Nanobody variants against pregnancy-specific beta-1-glycoprotein 5

The target was the Ig-like V-type domain of human pregnancy-specific beta-1-glycoprotein 5.

Target sequence: QVTIEALPPKVSEGKDVLLLVHNLPQNLAGYIWYKGQLMDLYHYITSYVVDGQINIYGPAYTGRETVYSNASLLIQNVTREDAGSYTLHIIKRGDRTRGVTGYFTFNLYL

Starting nanobody, numbered sequentially along the chain: QVQLVESGGGLVQVGGSLRLSCVVSGSYSGLSFMGWYRQAPGKRREMVADIDFNGNARYAGSVKGRFTISRDNAKKTSYLQMNNVKPEDTGVYYCRLIASGDYWGQGTQVTVSS

Computed backbone of the complex, before any changes:
Amino acid sequence: QVTIEALPPKVSEGKDVLLLVHNLPQNLAGYIWYKGQLMDLYHYITSYVVDGQINIYGPAYTGRETVYSNASLLIQNVTREDAGSYTLHIIKRGDRTRGVTGYFTFNLYL
Amino acid sequence: QVQLVESGGGLVQVGGSLRLSCVVSGSYSGLSFMGWYRQAPGKRREMVADIDFNGNARYAGSVKGRFTISRDNAKKTSYLQMNNVKPEDTGVYYCRLIASGDYWGQGTQVTVSS
């Protein structure tokens, strides 16, 4: 089961946070990160396509996010707007179903 | 059910042109990343071109300058315009959609004759 944790677990405004992904399945086609719980165009931050190692940036991308090959998401210089829920959608190669979804929520600490 | 249906394949003379279309039907969420791949007999399936949601296109070196990928998001369709075709372009062309899942079409045959 895919799990996500924040590093550091308590992040303050202006600092960096890594949303570290655990138990990533094998044989993946790509990953898609969304801000919030809805997986639609307006919440789409960024994605990674394994074939060709392609980074694709969506309407919710702020320029402060980096996705890594292990699907983890770095958010630099965190703002109040960055706090809240995140959705990771993982697409297995050749899988015609809705793949695997991970959810995570973080709050800022003073 | 998500289905990808290719069309436009067939016989084309060396130096000619052909336009492939891929229509996506069914419900999918998010995304999307669309691509065209090809496979000659006895060879591995290889990337030909792909295009992201924002319209940024990438090409295999063997087709750059000759092929153009495009997409129509309203029609859920991708296109591959093949110009100045060569014998090595012969193969089965498959469209791909990476969205809520990783979907492939059944393929359309392109045969380049001299």
């Amino acid at each position: 089961q895919v799990t996500i944790e924040a590093l550091p677990p308590k992040v303050s405004e202006g600092k960096d946070v890594l949303l570290l992904v655990h138990n990533l399945p094998q044989n993946l086609a790509g990953y898609i990160w969304y801000k919030g719980q809805l997986m639609d165009l307006y919440h789409y931050i960024t994605s990674y396509v394994v074939d060709g190692q392609i980074n694709i940036y969506g309407p919710a991308y702020t320029g402060r996010e980096t996705v890594y090959s292990n699907a983890s998401l770095l958010i630099q210089n965190v703002t109040r707007e960055d706090a809240g829920s995140y959705t990771l959608h993982i697409i297995k190669r050749g899988d015609r179903t809705r793949g695997v979804t991970g959810y995570f929520t973080f709050n800022l600490y003073l | 059910q998500v289905q990808l249906v290719e069309s436009g394949g067939g016989l084309v003379q060396v130096g000619g042109s052909l336009r492939l279309s891929c229509v996506v039907s069914g419900s999918y969420s998010g995304l999307s990343f669309m691509g065209w791949y090809r496979q000659a007999p006895g060879k591995r399936r290889e990337m030909v071109a792909d295009i992201d949601f924002n319209g940024n296109a990438r090409y295999a070196g063997s087709v750059k300058g000759r092929f153009t990928i495009s997409r129509d998001n309203a029609k859920k369709t991708s296109y591959l315009q093949m110009n100045n075709v060569k014998p090595e372009d012969t193969g089965v062309y498959y469209c791909r959609l990476i969205a809520s899942g990783d979907y492939w079409g059944q393929g359309t045959q392109v045969t380049v004759s001299s």

None of these nanobodies was made or assayed; all structures and binding effects are computed predictions.

Round 1. The swap p.Gly101Arg replaced a CDR3 glycine that only grazed target Ile91, Asp95 and Thr97. The variant was a poorer predicted binder than the starting design and was dropped. Arginine lay against target Arg96 and Arg98 and hydrogen-bonded to the former's backbone, but brought like charge near Arg98. Binder Asp102 switched its backbone pairing from target Asp95 to Arg96, and CDR2 lost contacts with target Leu41 and Tyr57, suggesting that bulk here disturbed the wider fit.

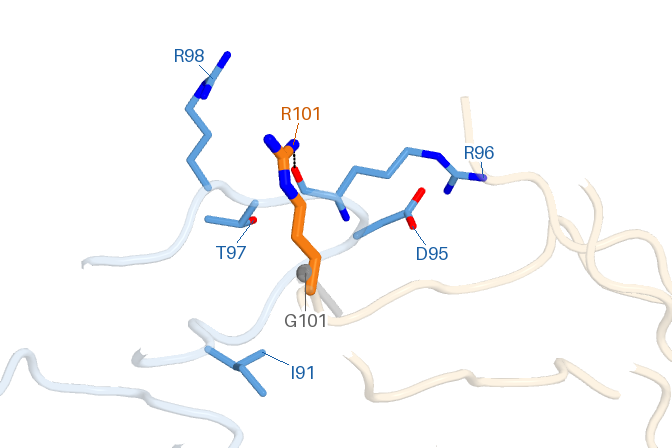
p.Gly101Arg beside target Ile91 and Asp95 to Arg98, with the old residue gray, the new one orange and the target blue. Dashes in these pictures mark polar contacts in a single prediction; the text follows the consensus of the predictions, so the two can differ.

Round 2. In CDR3, p.Asp102Leu removed an aspartate that rested against target Ala29, Arg93 and Gly94, hydrogen-bonded to the Gly94 backbone and paired main chains with Asp95. This gave a much poorer predicted binder, also discarded. It could not be placed reliably on the target, perhaps because this loop needed aspartate's particular shape and polarity.

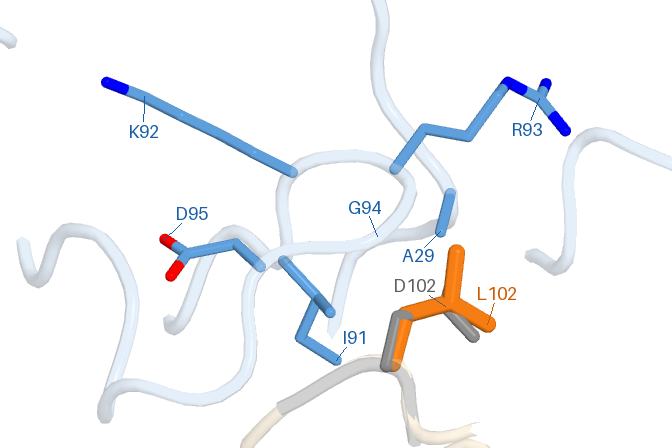
p.Asp102Leu overlaid on the earlier pose, with target Ala29 and Ile91 to Asp95.

Round 3. The pair p.Leu31Asp/p.Arg58Gly changed a CDR1 leucine that brushed target Tyr34 and Tyr44, and a CDR2 arginine that leaned on target Ile54. The result, a much poorer predicted binder, was set aside. The pose moved, Asp31 just reached target Leu41, and Gly58 made no consistent contact. Either charge near a hydrophobic patch or lost cover over Ile54 could have been responsible.

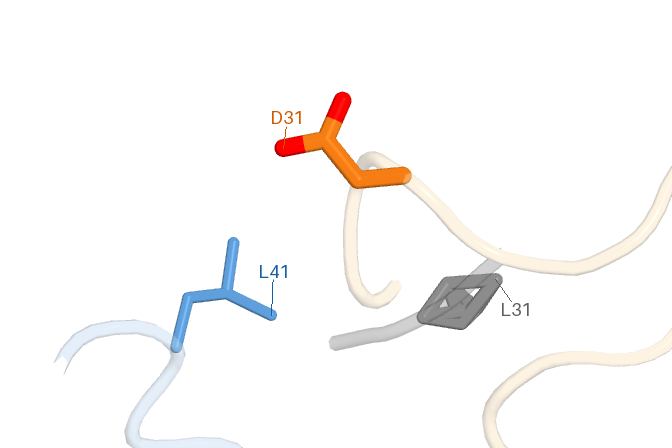
p.Leu31Asp near target Leu41, with the old binder overlaid on the new pose.

Round 4. With p.Tyr103Glu, CDR3 gave up a tyrosine that lay against target Arg96 and hydrogen-bonded to its backbone. A poorer predicted binder resulted, so tyrosine stayed. Glutamate still touched that arginine and formed a salt bridge with it, which apparently did not make up for the ring and the backbone bond.

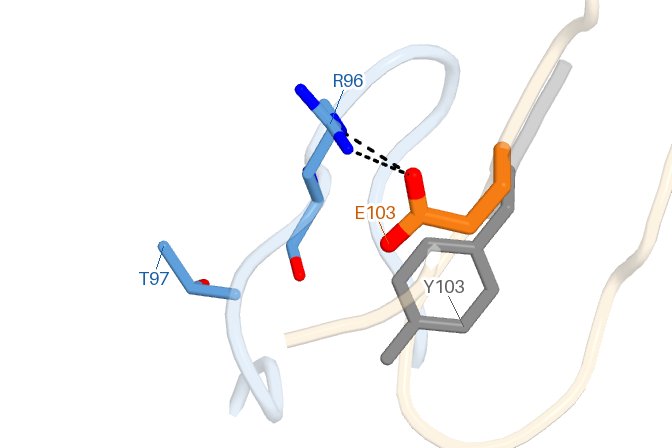
p.Tyr103Glu beside target Arg96 and Thr97.

Round 5. The swap p.Gly101Trp returned to the glycine skimming target Ile91, Asp95 and Thr97. It produced a much poorer predicted binder and was not kept. The indole contacted target Arg96, Thr97 and Arg98, but the backbone pairing switched and the CDR2 contacts vanished as in round 1. Since tryptophan is neutral, size or the loss of glycine's flexibility seemed the likelier shared problem.

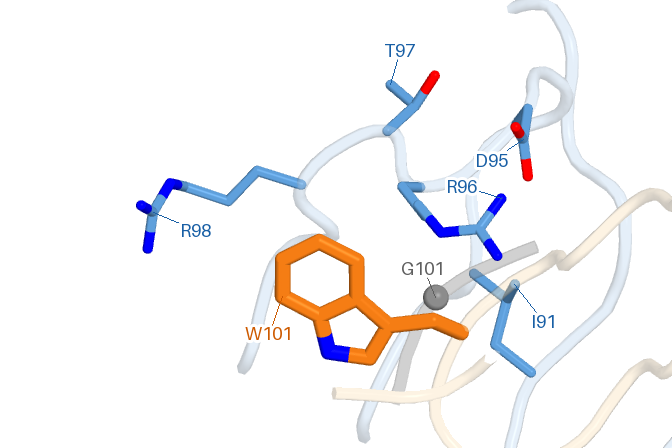
p.Gly101Trp with target Ile91 and Asp95 to Arg98.

Round 6. In CDR1, p.Phe33Ile replaced a ring that spanned target Val49, Ile54 and Ile56. This was a much poorer predicted binder, and phenylalanine remained. Isoleucine reached only Ile56, and binder Asn54 lost its bond to target Tyr57. The hydrophobic strand surface probably needed a broad, flat partner.

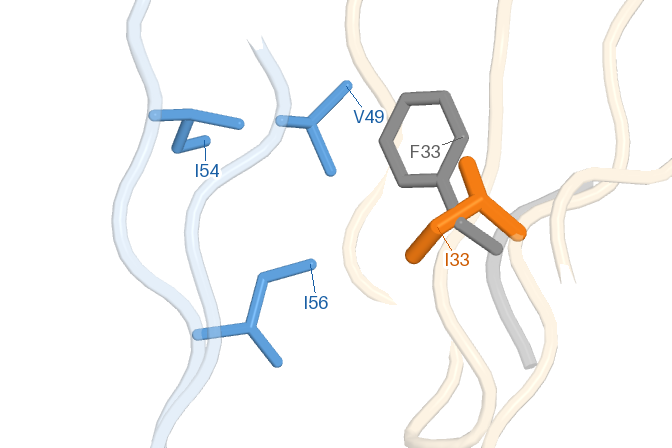
p.Phe33Ile against target Val49, Ile54 and Ile56.

Round 7. The swap p.Ile98Val shortened a CDR3 side chain nestled against target Ile91. The outcome was a much poorer predicted binder, again rejected. Its binding position was uncertain, so the cause was unclear, though even one missing methyl group can loosen a tight hydrophobic fit.

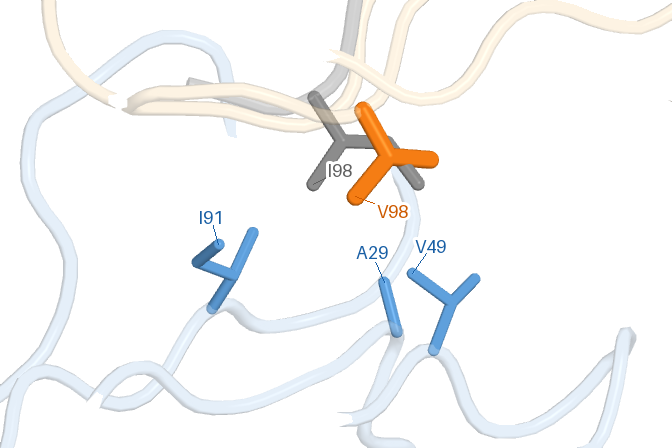
p.Ile98Val with target Ala29, Val49 and Ile91.

Round 8. In CDR2, p.Asn54Ala removed an asparagine hydrogen-bonded to the backbone of target Tyr57. It too made a much poorer predicted binder, leaving the starting design in the lead. No dependable binding geometry emerged, possibly because alanine's side chain could not supply that polar anchor.

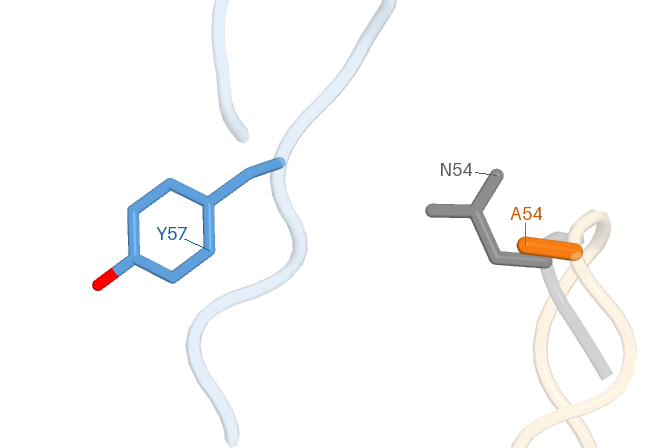
p.Asn54Ala next to target Tyr57.

Round 9. The pair p.Gly30Tyr/p.Ser100Glu changed a CDR1 glycine in faint contact with target Tyr34 and Met39, and a CDR3 serine whose backbone hydrogen-bonded to target His89. Together they gave a better predicted binder, which became the best design so far. Tyr30 still only grazed the same residues and Glu100 kept the backbone bond, so the contacts did not explain the gain, and neither swap could be credited alone.

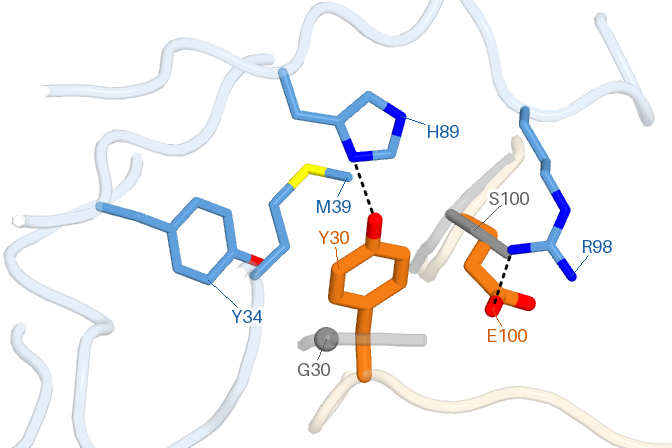
p.Gly30Tyr/p.Ser100Glu with target Tyr34, Met39, His89 and Arg98.

Round 10. On that new background, p.Asp102Thr replaced the aspartate held against target Ala29 and Arg93 to Asp95. The variant was a much poorer predicted binder and went no further. As with leucine, its placement was unreliable, suggesting that being small and polar was not enough.

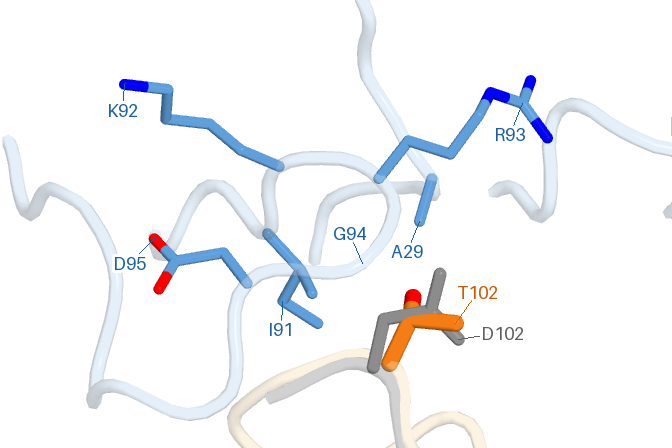
p.Asp102Thr overlaid on the earlier pose, with target Ala29 and Ile91 to Asp95.

Round 11. The swap p.Ser32His enlarged a CDR1 serine that had no consistent contact with the target. Out of it came a better predicted binder, carried forward as the best design so far. Histidine settled against target Ile32, Tyr44 and Ser47, hydrogen-bonding to Tyr44 and Ser47, while binder Tyr30 gained a hydrogen bond to target Tyr34. A ring with polar nitrogens likely suited this mix of hydrophobic surface and hydroxyl groups.

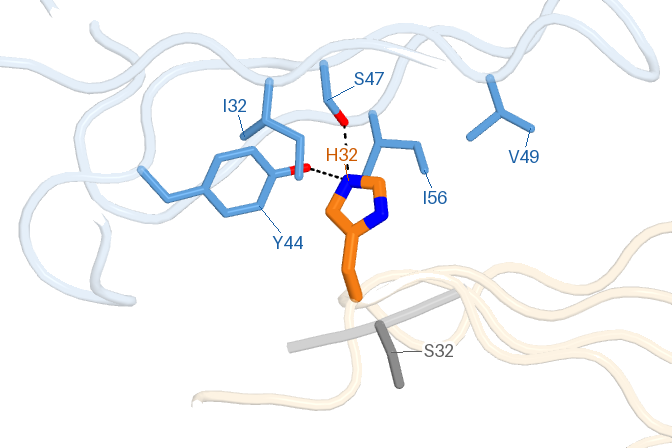
p.Ser32His among target Ile32, Tyr44, Ser47, Val49 and Ile56.

Round 12. With p.Asp102Glu, the acid touching target Ala29 and Arg93 to Asp95 grew by one methylene. This much poorer predicted binder was discarded. Glutamate kept the Ala29 contact and the hydrogen bonds but no longer fitted against Arg93 and Gly94. Keeping the charge was insufficient, pointing to a need for aspartate's exact geometry.

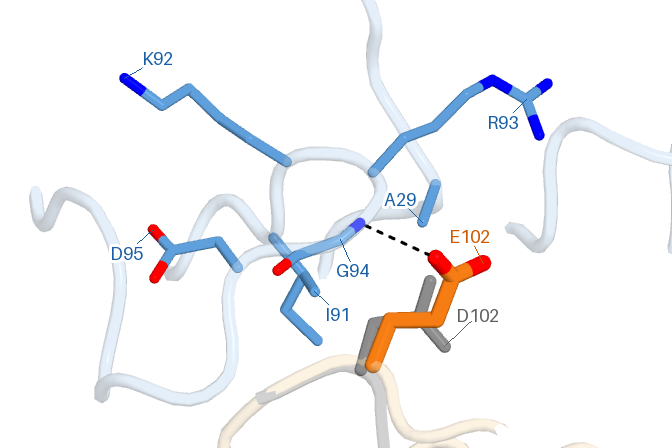
p.Asp102Glu with target Ala29 and Ile91 to Asp95.

Round 13. The CDR3 pair p.Glu100Tyr/p.Asp102Asn replaced a glutamate, by now lying against target Arg98 as well as backbone-bonded to His89, and the aspartate at the target's Arg93 to Asp95 loop. The combination was a much poorer predicted binder and was abandoned. It had no trustworthy pose. Removing both acids beside an arginine-rich loop may have hurt, but their effects could not be separated.

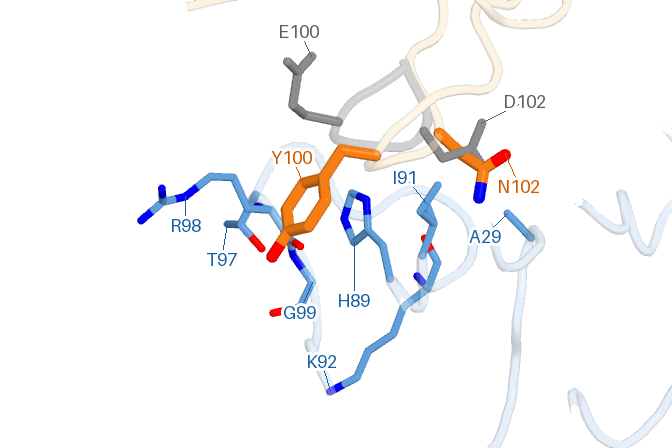
p.Glu100Tyr/p.Asp102Asn overlaid on the earlier pose, with target Ala29, His89, Ile91, Lys92 and Thr97 to Gly99.

Round 14. The swap p.Phe33Met exchanged the CDR1 ring, then resting on target Val49 and Ile54, for a flexible chain. A much poorer predicted binder followed, so the ring stayed. Methionine kept those contacts, although binder His32 lost its close fit against target Ser47. That modest change hardly explained the drop, but as with isoleucine, aromatic shape may have been what was missing.

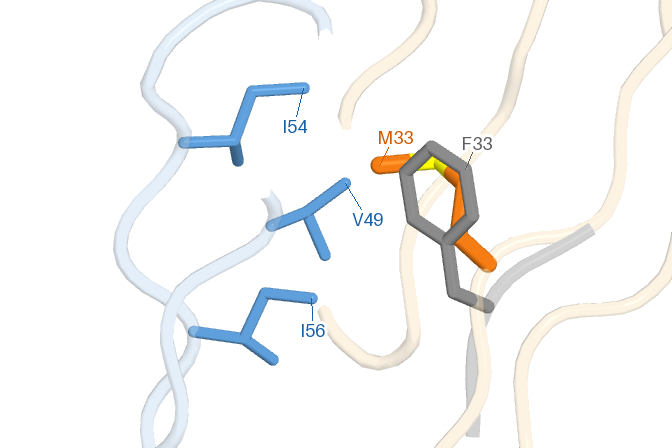
p.Phe33Met against target Val49, Ile54 and Ile56.

Round 15. In p.Tyr30Asn/p.Gly101Phe, the outgoing tyrosine hydrogen-bonded to target Tyr34 and lay against it, Leu41 and Tyr44; the glycine brushed target Ile91, Asp95 and Thr97. The pair yielded a much poorer predicted binder and was dropped. Asn30 retained only Leu41, and Phe101 leaned on target Arg96. Binder Asp102 switched backbone partners again, and binder Tyr103 lost its hydrogen bond. This echoed the earlier trouble with bulk at 101, though losing Tyr30 could also have contributed.

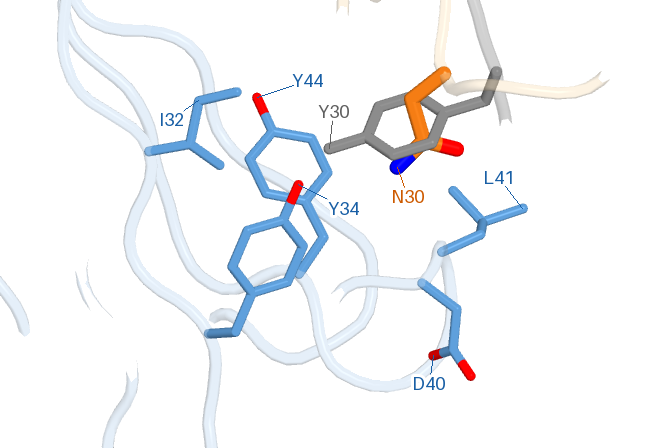
p.Tyr30Asn with target Ile32, Tyr34, Asp40, Leu41 and Tyr44.

Round 16. In CDR2, p.Phe53Ile replaced a ring pressed against target Leu41, Tyr44 and Pro59. The variant was a better predicted binder and took over as the best design so far. Isoleucine only lightly touched target Leu41, Tyr44 and Ile56, so added contact was not the reason. It may have eased crowding, since binder Tyr30 also contacted Leu41 and Tyr44.

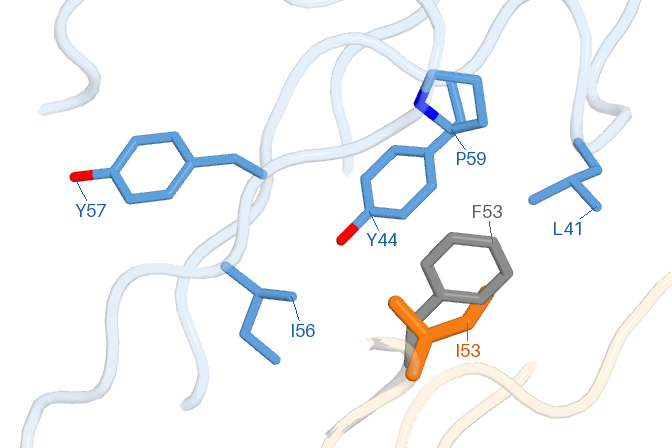
p.Phe53Ile with target Leu41, Tyr44, Ile56, Tyr57 and Pro59.

Round 17. The swap p.Asp50Thr altered a CDR2 aspartate that just grazed target Ile54. It gave a poorer predicted binder and was not retained. Threonine made the same faint contact, but binder Ile98 came away from target Ile91, suggesting an indirect effect on CDR3 positioning.

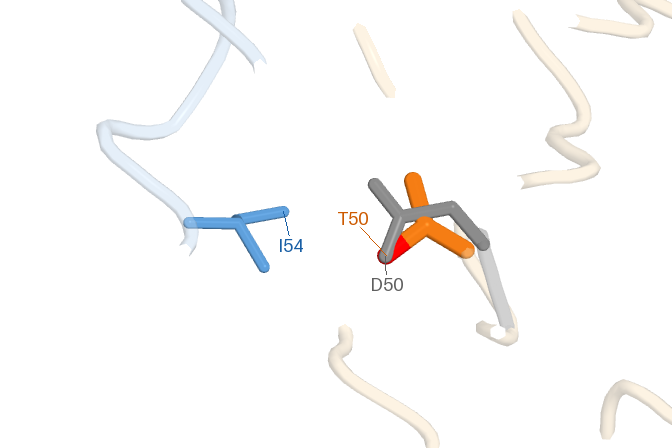
p.Asp50Thr beside target Ile54.

The best design overall came from round 16 and carried p.Gly30Tyr/p.Ser32His/p.Phe53Ile/p.Ser100Glu. It was a much better predicted binder than the start, with a confidently modelled interface.

Final sequence: QVQLVESGGGLVQVGGSLRLSCVVSGSYSYLHFMGWYRQAPGKRREMVADIDINGNARYAGSVKGRFTISRDNAKKTSYLQMNNVKPEDTGVYYCRLIAEGDYWGQGTQVTVSS

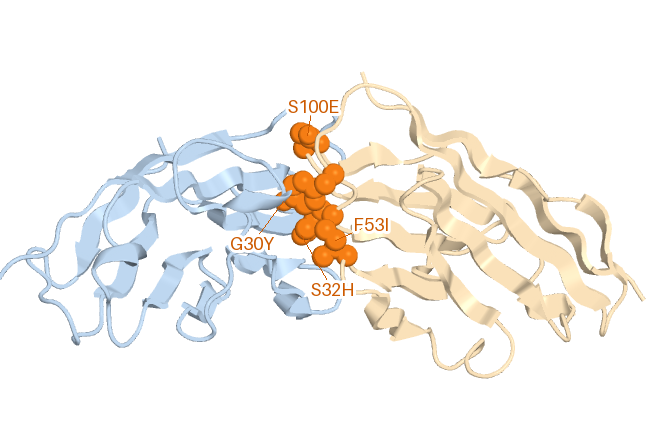
The whole final complex, with the target pale blue, the binder pale orange and side chains that differ from the start shown as orange spheres.

Against this target, the predictions favored rings in CDR1: phenylalanine at 33 over target Val49, Ile54 and Ile56, and histidine at 32 bonding to target Tyr44 and Ser47. Tyrosine at 30 also sat well by target Tyr34 and Leu41, although it and Glu100 were only introduced together. In CDR2, they favored aspartate at 50, isoleucine over phenylalanine at 53, and asparagine at 54 for the target Tyr57 backbone.

In CDR3, they favored isoleucine at 98 against target Ile91, and glycine at 101, aspartate at 102 and tyrosine at 103 along the target's Arg93 to Arg98 loop. The changes to avoid were bulk at 101, loss of the ring at 33, trimming at 54 or 98, and every replacement tried at 102. Extra contacts or a new salt bridge did not improve predicted binding when existing backbone hydrogen bonds were lost along the way.